# Minibinder mutants against a bacterial nucleotidyl transferase domain protein

The target is a bacterial polymerase nucleotidyl transferase domain-containing protein.

Target sequence: MSELRDHHCIDAATREAVQRFMARAKASPALPGVVVGAVLFGSRARGEQRPDSDADVAVLLAGDHACRVDVGLHLADIAFDLMLETDILIEAIPLWQDEWSHPERFSNPALIERIRHEGVFL

Starting binder sequence: MTPKKQKEIKAAVRKLLKAMHTMTRAQLERELAEIDAIVAALVDQPEDQRVVARFMRRHVRRRLQ

Modelled complex:
């Protein structure tokens, strides 16, 4: 039965909201050319979401690290606009590719391990 | 929401999000209680005010885990 095959269906509203979010992040003058991908995690990735659940998104960044707080605030600005437009709250965290590849370089390696386990690339 | 009001709200949200990086757990718990009260008070208010309160509530909750 297809429902028993670890079939994490990302609902269309979540997929669209995250796709629009990522398009703006890639186009942002504050983050030109550094945004390489998104990984949805948390309840919406596990198929356990409620209608008002957040969309937890790890935003993968290329190149040298920038200020994590500043990048996070830029992503939050975009997420705020998308929440007004889509009514889906995206909580985005920046992760550089070297942290993704080497979780011990991140302040909370267990979080990256969890994202790798349950995450869905969009 | 007008573009001017949206810009003002985003500036305030940005300040609070930045400040949360230095808040203690006790401070974050107080912020959450205040936001929960605001959300409850906004049931009949314009949706843009409710959206802002929901946005802030989620970020505070994330910090508390």
């Amino acid at each position: 039965m297809s429902e028993l095959r670890d079939h994490h269906c990302i609902d269309a509203a979540t997929r669209e909201a995250v796709q629009r979010f990522m398009a703006r992040a890639k186009a942002s003058p504050a983050l030109p050319g550094v945004v390489v991908g998104a990984v949805l995690f948390g309840s919406r990735a596990r198929g356990e979401q409620r209608p008002d659940s957040d969309a937890d998104v790890a935003v993968l960044l290329a190149g040298d690290h920038a200020c994590r707080v500043d990048v996070g605030l830029h992503l939050a600005d975009i997420a705020f606009d998308l929440m007004l437009e889509t009514d889906i709250l995206i909580e985005a965290i920046p992760l550089w590719q070297d942290e993704w590849s080497h979780p011990e370089r991140f302040s909370n390696p267990a979080l990256i391990e969890r994202i790798r386990h349950e995450g869905v690339f969009l | 929401m007008t573009p001017k009001k949206q810009k003002e709200i985003k500036a305030a949200v940005r300040k609070l999000l930045k400040a949360m990086h230095t808040m203690t757990r006790a401070q974050l718990e107080r912020e959450l209680a205040e936001i929960d009260a605001i959300v409850a008070a906004l049931v009949d208010q314009p949706e843009d005010q409710r959206v802002v309160a929901r946005f802030m509530r989620r970020h505070v909750r994330r910090r508390l885990q």

All structures and binding changes here are computed predictions, not measurements.

## Contacts along binder helices 1 and 3

Would you expect K18->R with V51->L to help this binder engage the target?

Result: Yes, the pair should help greatly. In binder helix 1, R18 still rests against target L73 and adds a salt bridge to D70. In helix 3, L51 keeps target M83 and trades L84 for D87. Either the new charge pair or the larger nonpolar side chain could be responsible. This mutant becomes the parent sequence, the best so far and the basis for further mutations.

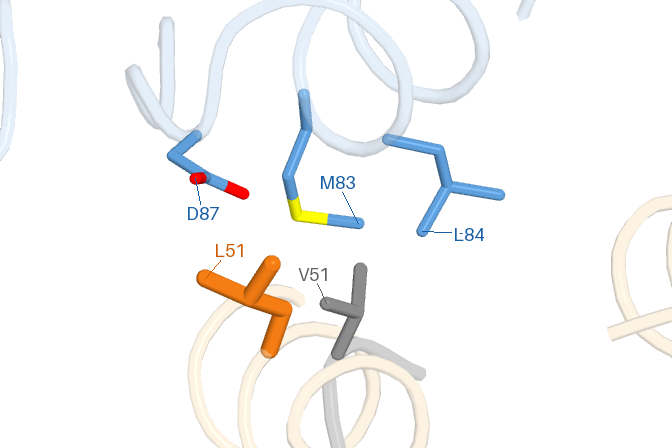
V51->L beside target M83, L84 and D87, with the old side chain gray, the new one orange and target residues blue. Throughout, dashed lines are the polar contacts of just the one model drawn; the text counts only contacts that most of the models share.

Is the interaction likely to be reinforced by L16->R with R58->K?

Result: Yes, it is predicted to be reinforced, and both mutations join the parent sequence. Binder position 16 has no lasting target contact in either form. K58, in helix 3, keeps arginine's salt bridges to target D54, D56 and E91 and also touches L89. These similar contacts do not clearly explain the gain.

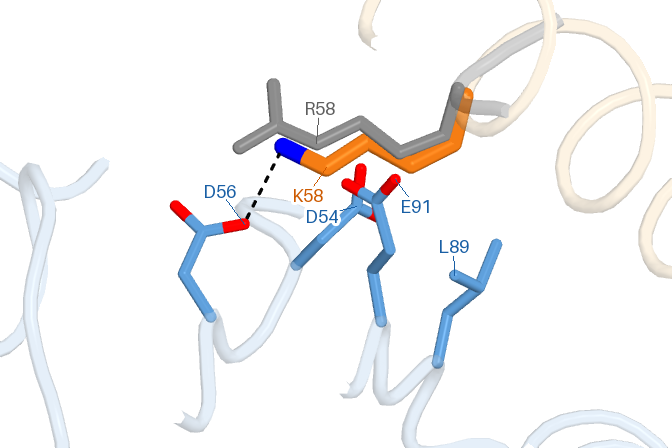
R58->K among target D54, D56, L89 and E91.

Would you classify the E47->K mutant as affinity-enhancing, affinity-reducing or neutral?

Result: Affinity-enhancing, as modelled, so the parent sequence takes K47. In helix 3, E47 holds a negative charge near target D87, whereas lysine forms a salt bridge with it. Relief of that repulsion plausibly contributes.

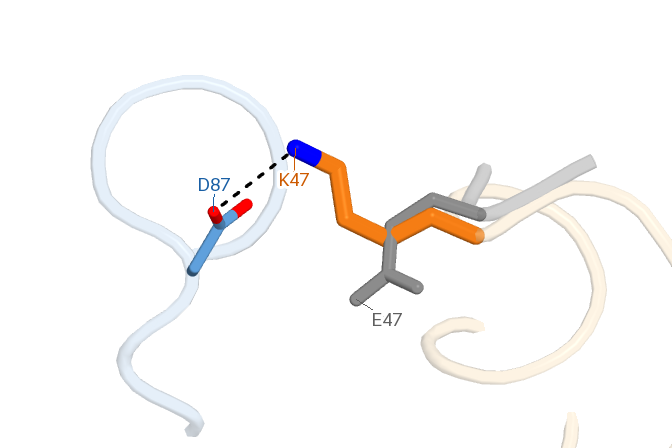
E47->K beside target D87.

Does R62->Y improve binding, or is it a liability?

Result: Neither; it is predicted to be neutral, and R62 stays. This helix 3 arginine pairs with target D56 and E91, while tyrosine lies against E91, I93 and L111. New nonpolar contact may offset the lost salt bridges.

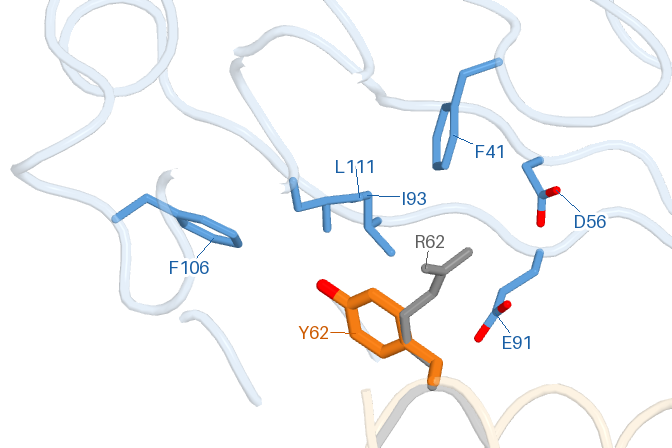
R62->Y with target F41, D56, E91, I93 and L111.

## Binder helix 1 and the facing target helix

Should you expect Q6->V with L17->V to leave binding intact, or change it?

Result: Expect a large change for the worse, so the parent sequence stands. Both helix 1 positions keep their target partners, L84 and L73 respectively, but binder K10, R14 and H59 lose packing contacts. The shorter, branched valines may seat the helix differently, though neither can be blamed alone.

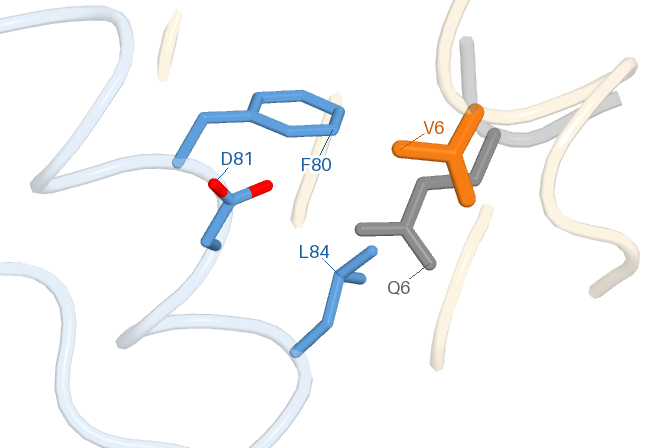
Q6->V near target F80, D81 and L84.

Does I9->T with K58->R give better affinity than the parent sequence has?

Result: No, predicted affinity is about equal, and neither is kept. T9 in helix 1 touches target F80 as isoleucine does. Binder R58 retains the bridges to target D54 and D56 and adds one to E91. Both mutations may be tolerated, or their effects may cancel.

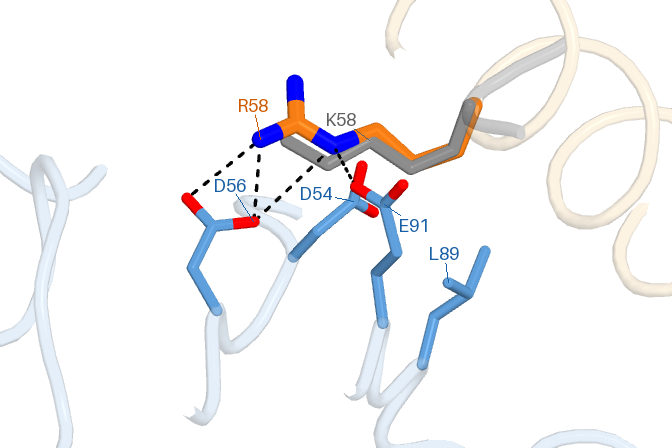
K58->R among target D54, D56, L89 and E91.

Would you expect R14->F with L17->K to help engagement?

Result: No, the pair should hinder it and is dropped. Binder R14 forms a salt bridge with target D77 and a hydrogen bond to the L73 backbone. Phenylalanine makes neither, resting instead on A76, D77 and F80. Binder K17 still meets target L73, but brings a charge to a nonpolar contact. Either change could be costly.

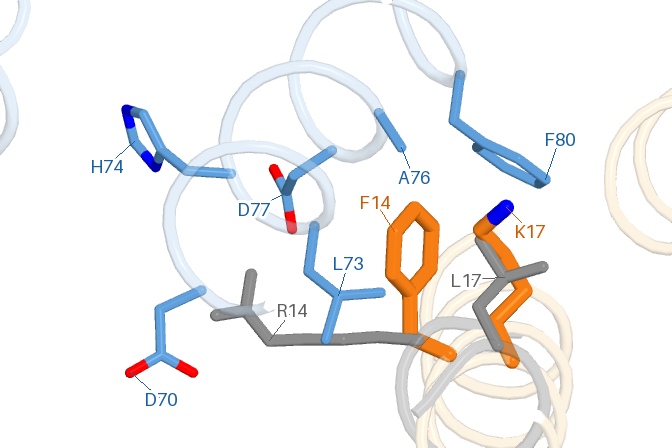
R14->F and L17->K facing target L73, A76, D77 and F80.

Is the interaction likely to be reinforced by K10->M with D48->Y?

Result: No, it is predicted to be severely undermined, and both are discarded. In the parent sequence, K10 of helix 1 bridges to target D81, and D48 of helix 3 touches target L84. The mutant cannot be placed reliably on the target, so the missing charge pair is only a possible cause.

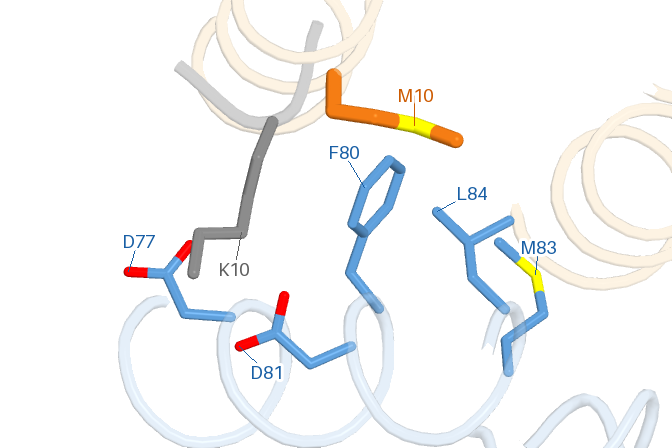
K10->M laid onto the parent's pose, near target D77, F80 and D81.

Is the K10->V mutant affinity-enhancing, affinity-reducing or neutral?

Result: Strongly affinity-reducing, by prediction, so K10 stays. Lysine lies along target D77 and F80 and pairs its charge with D81. The mutant's position on the target is uncertain, but this lone mutation suggests that lysine's reach, charge or both matter.

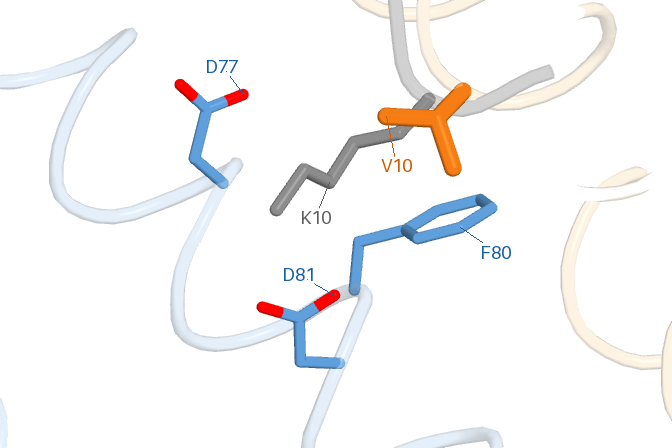
K10->V superimposed on the parent's pose, with target D77, F80 and D81.

## Binder helix 3 and the target's acidic patch

Does R54->Y with H59->K improve binding, or is it a liability?

Result: The pair is a major predicted liability and is not kept. Binder R54 bonds to the backbone of target D52 and bridges to target D54, whereas tyrosine only grazes L89. Binder K59 adds a salt bridge where histidine simply touches target E91. The losses at binder position 54 may outweigh that addition, though the mutations are not separated.

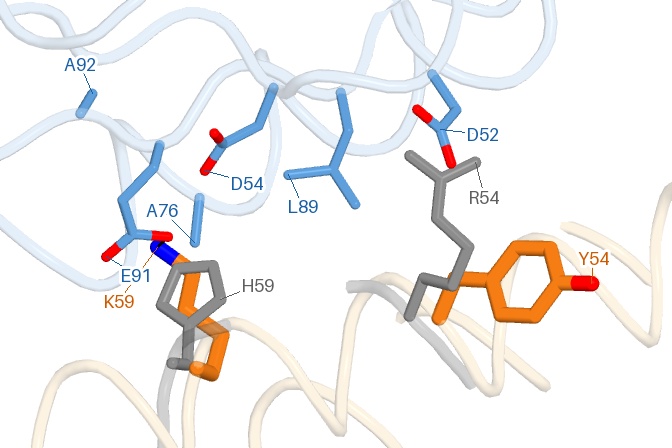
R54->Y and H59->K near target D52, D54, L89 and E91.

Should you expect R18->K with F55->V to leave binding intact, or change it?

Result: Computed binding changes greatly for the worse, and the parent sequence stands. Binder F55 nestles among target A76, A79, F80, M83 and L89, while binder R18 bridges to target D70. No dependable arrangement emerges for the mutant. Valine probably underfills the nonpolar site, but reverting position 18 may also cost something.

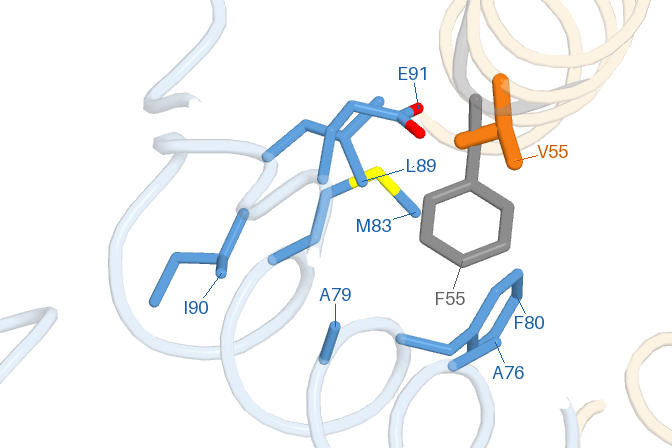
F55->V among target A76, A79, F80, M83 and L89.

Does R62->P give better affinity than the parent sequence has?

Result: No, predicted affinity is far poorer, so R62 remains. Proline gives up target F41, D56 and E91 and, unlike tyrosine, finds no lasting replacement. Lacking a backbone NH, it may also disturb the end of helix 3.

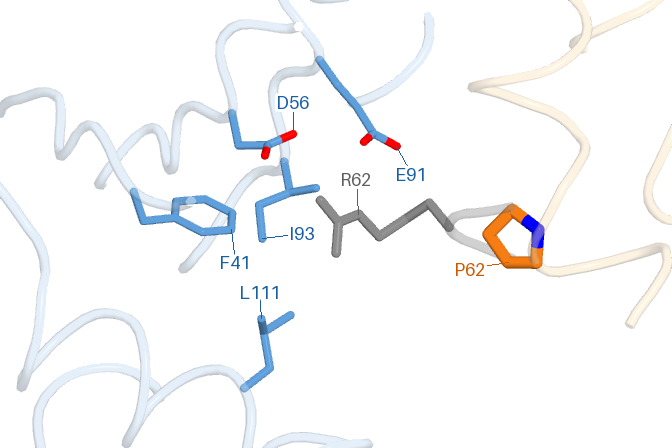
R62->P with target F41, D56 and E91.

## Binder helix 2 and the target's loops

Would you expect A40->E to help the binder engage the target?

Result: No, modelled engagement seems unaffected, and A40 stays. Neither side chain at this helix 2 position keeps contact with the target, which probably explains why the added charge matters little.

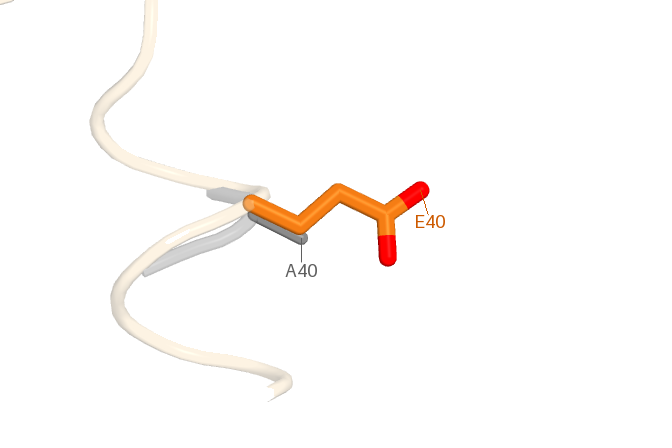
A40->E, with no target residue close enough to draw.

Is the interaction likely to be reinforced by L17->F with R54->V?

Result: No, it is predicted to be badly undermined, and neither carries forward. Phenylalanine adds bulk where binder L17 meets target L73, and valine cannot reproduce arginine's polar bonds to target D52 and D54. With no trustworthy placement of the mutant, both explanations remain tentative.

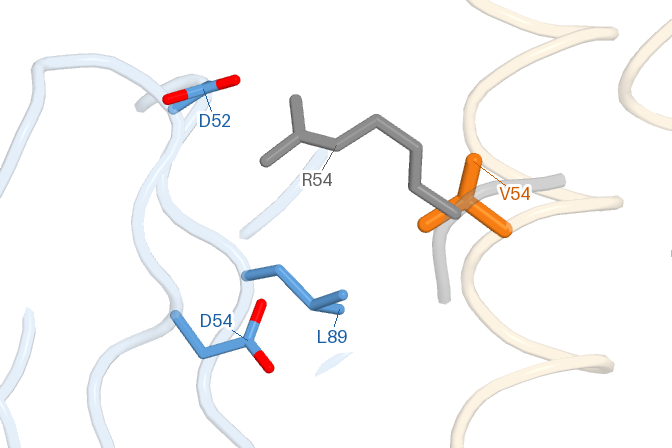
R54->V near target D52, D54 and L89.

How would you classify K58->H: affinity-enhancing, affinity-reducing or neutral?

Result: Affinity-reducing in the prediction, so K58 stays. Histidine makes a hydrogen bond to target D54 in place of lysine's salt bridges to D54 and D56, and no longer touches L89 or E91. A shorter, mostly uncharged side chain seems less suited to this acidic patch.

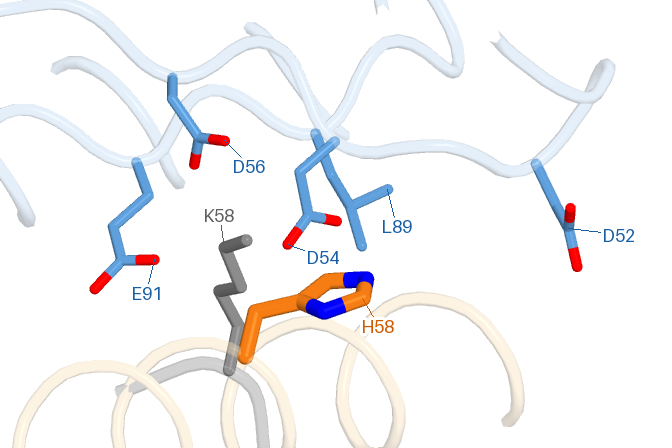
K58->H among target D54, D56, L89 and E91.

Does K47->Q improve binding, or is it a liability?

Result: Neither; it is computed to be neutral, and K47 stays. Glutamine loses the salt bridge and only brushes target D87, while binder L51 regains contact there. The earlier benefit of E47->K may therefore come mainly from removing the negative charge.

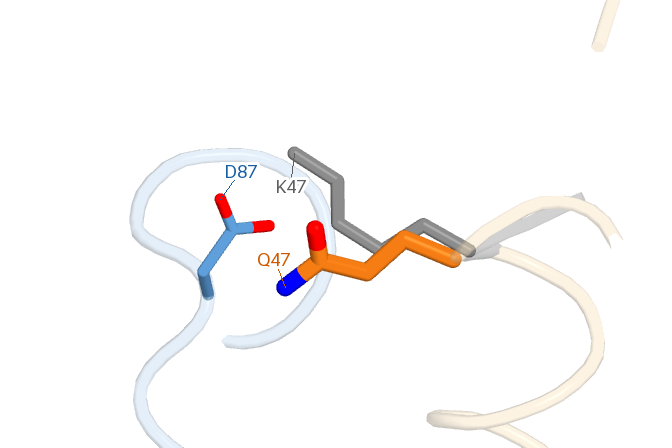
K47->Q beside target D87.

## The target's nonpolar helix face

Should you expect L17->Y with Q65->N to leave binding intact, or change it?

Result: Expect it to become much worse, so both are set aside. Binder Y17 reaches target G72 and A76 as well as L73, while binder K10 loses packing against target D81. The binder's terminal residue 65 skims target N108 in either form. The bulky ring may shift helix 1, though its effect is not isolated.

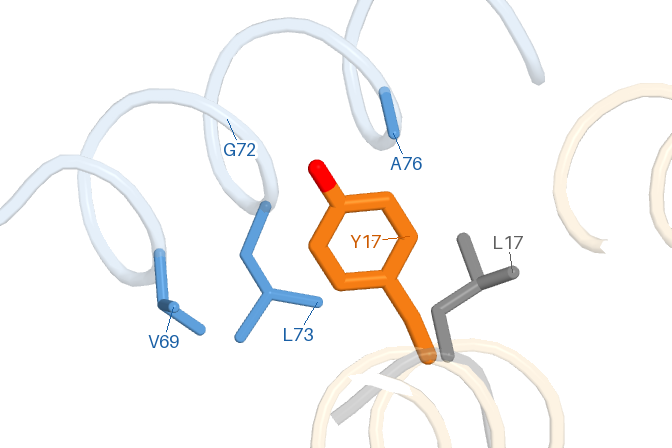
L17->Y against target V69, G72, L73 and A76.

Does Q6->V with F55->I give better affinity than the parent sequence has?

Result: No, modelled affinity is far poorer, and the pair is dropped. Binder I55 keeps target F80 and L89 but loses A76, A79 and M83. Binder V6 touches target F80 as well as L84. Poorer filling at position 55 is a plausible cause, but V6 also appears in another much weaker prediction and may contribute.

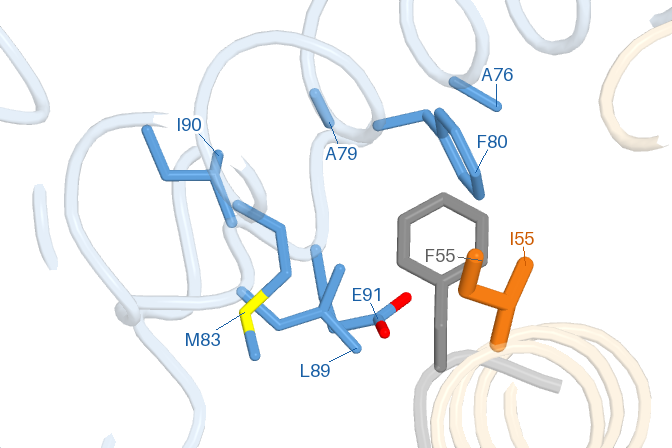
F55->I among target A76, A79, F80, M83 and L89.

Would you expect V52->Q to help engagement?

Result: No, it should hinder engagement greatly, so V52 stays. Both side chains reach target F80 from helix 3, but in the mutant, binder R14 and D48 lose packing against target D77 and L84 respectively. A longer, polar amide probably fits poorly beside the aromatic ring.

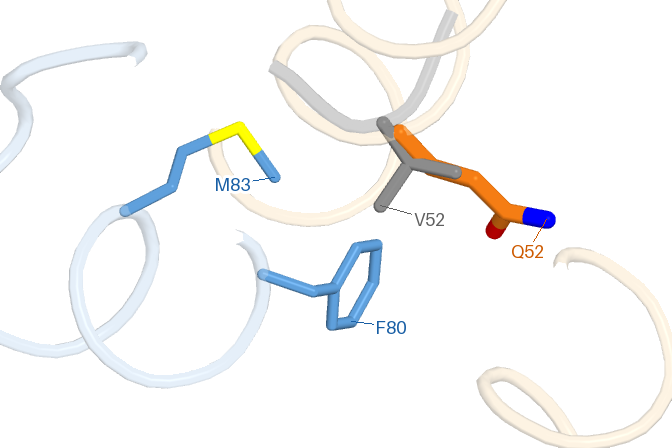
V52->Q beside target F80 and M83.

## The whole interface

The best design overall carries L16->R, K18->R, E47->K, V51->L and R58->K. It has a confidently modelled interface and is predicted to bind far better than the start.

Final binder sequence: MTPKKQKEIKAAVRKRLRAMHTMTRAQLERELAEIDAIVAALVDQPKDQRLVARFMRKHVRRRLQ

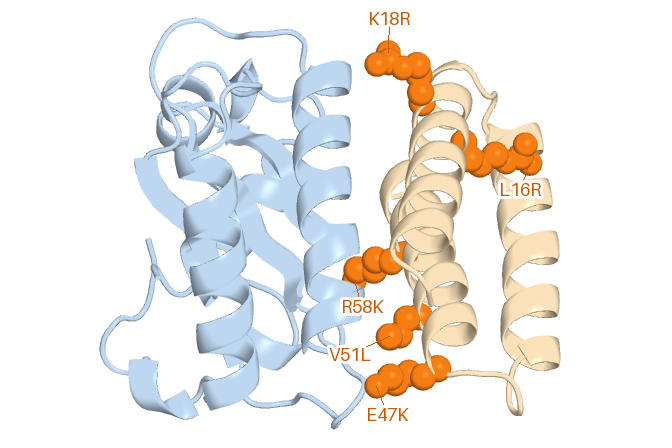
The final complex, with the target pale blue, the binder pale orange and side chains that differ from the start as orange spheres.

The predictions favor a nonpolar center flanked by positive charge. At the center, they favor a small nonpolar V52 against target F80 and, judging from paired mutations, aromatic F55 beside it and leucine at binder position 17 against target L73.

Around that center, long basic side chains meet the target's acids. Binder K10 pairs with target D81, and binder K58 with target D54 and D56, both supported by single mutations. Paired mutations also point to binder R14, R18 and R54, facing target D77, D70 and D54 respectively. Binder position 47 accepts lysine or glutamine, and position 62 arginine or tyrosine.

In the binder, the predictions argue against glutamate at 47, valine at 10, glutamine at 52, histidine at 58 and proline at 62. Less directly, they disfavor shrinking F55, resizing L17, placing valine at 6, or removing the charge at 14 or 54.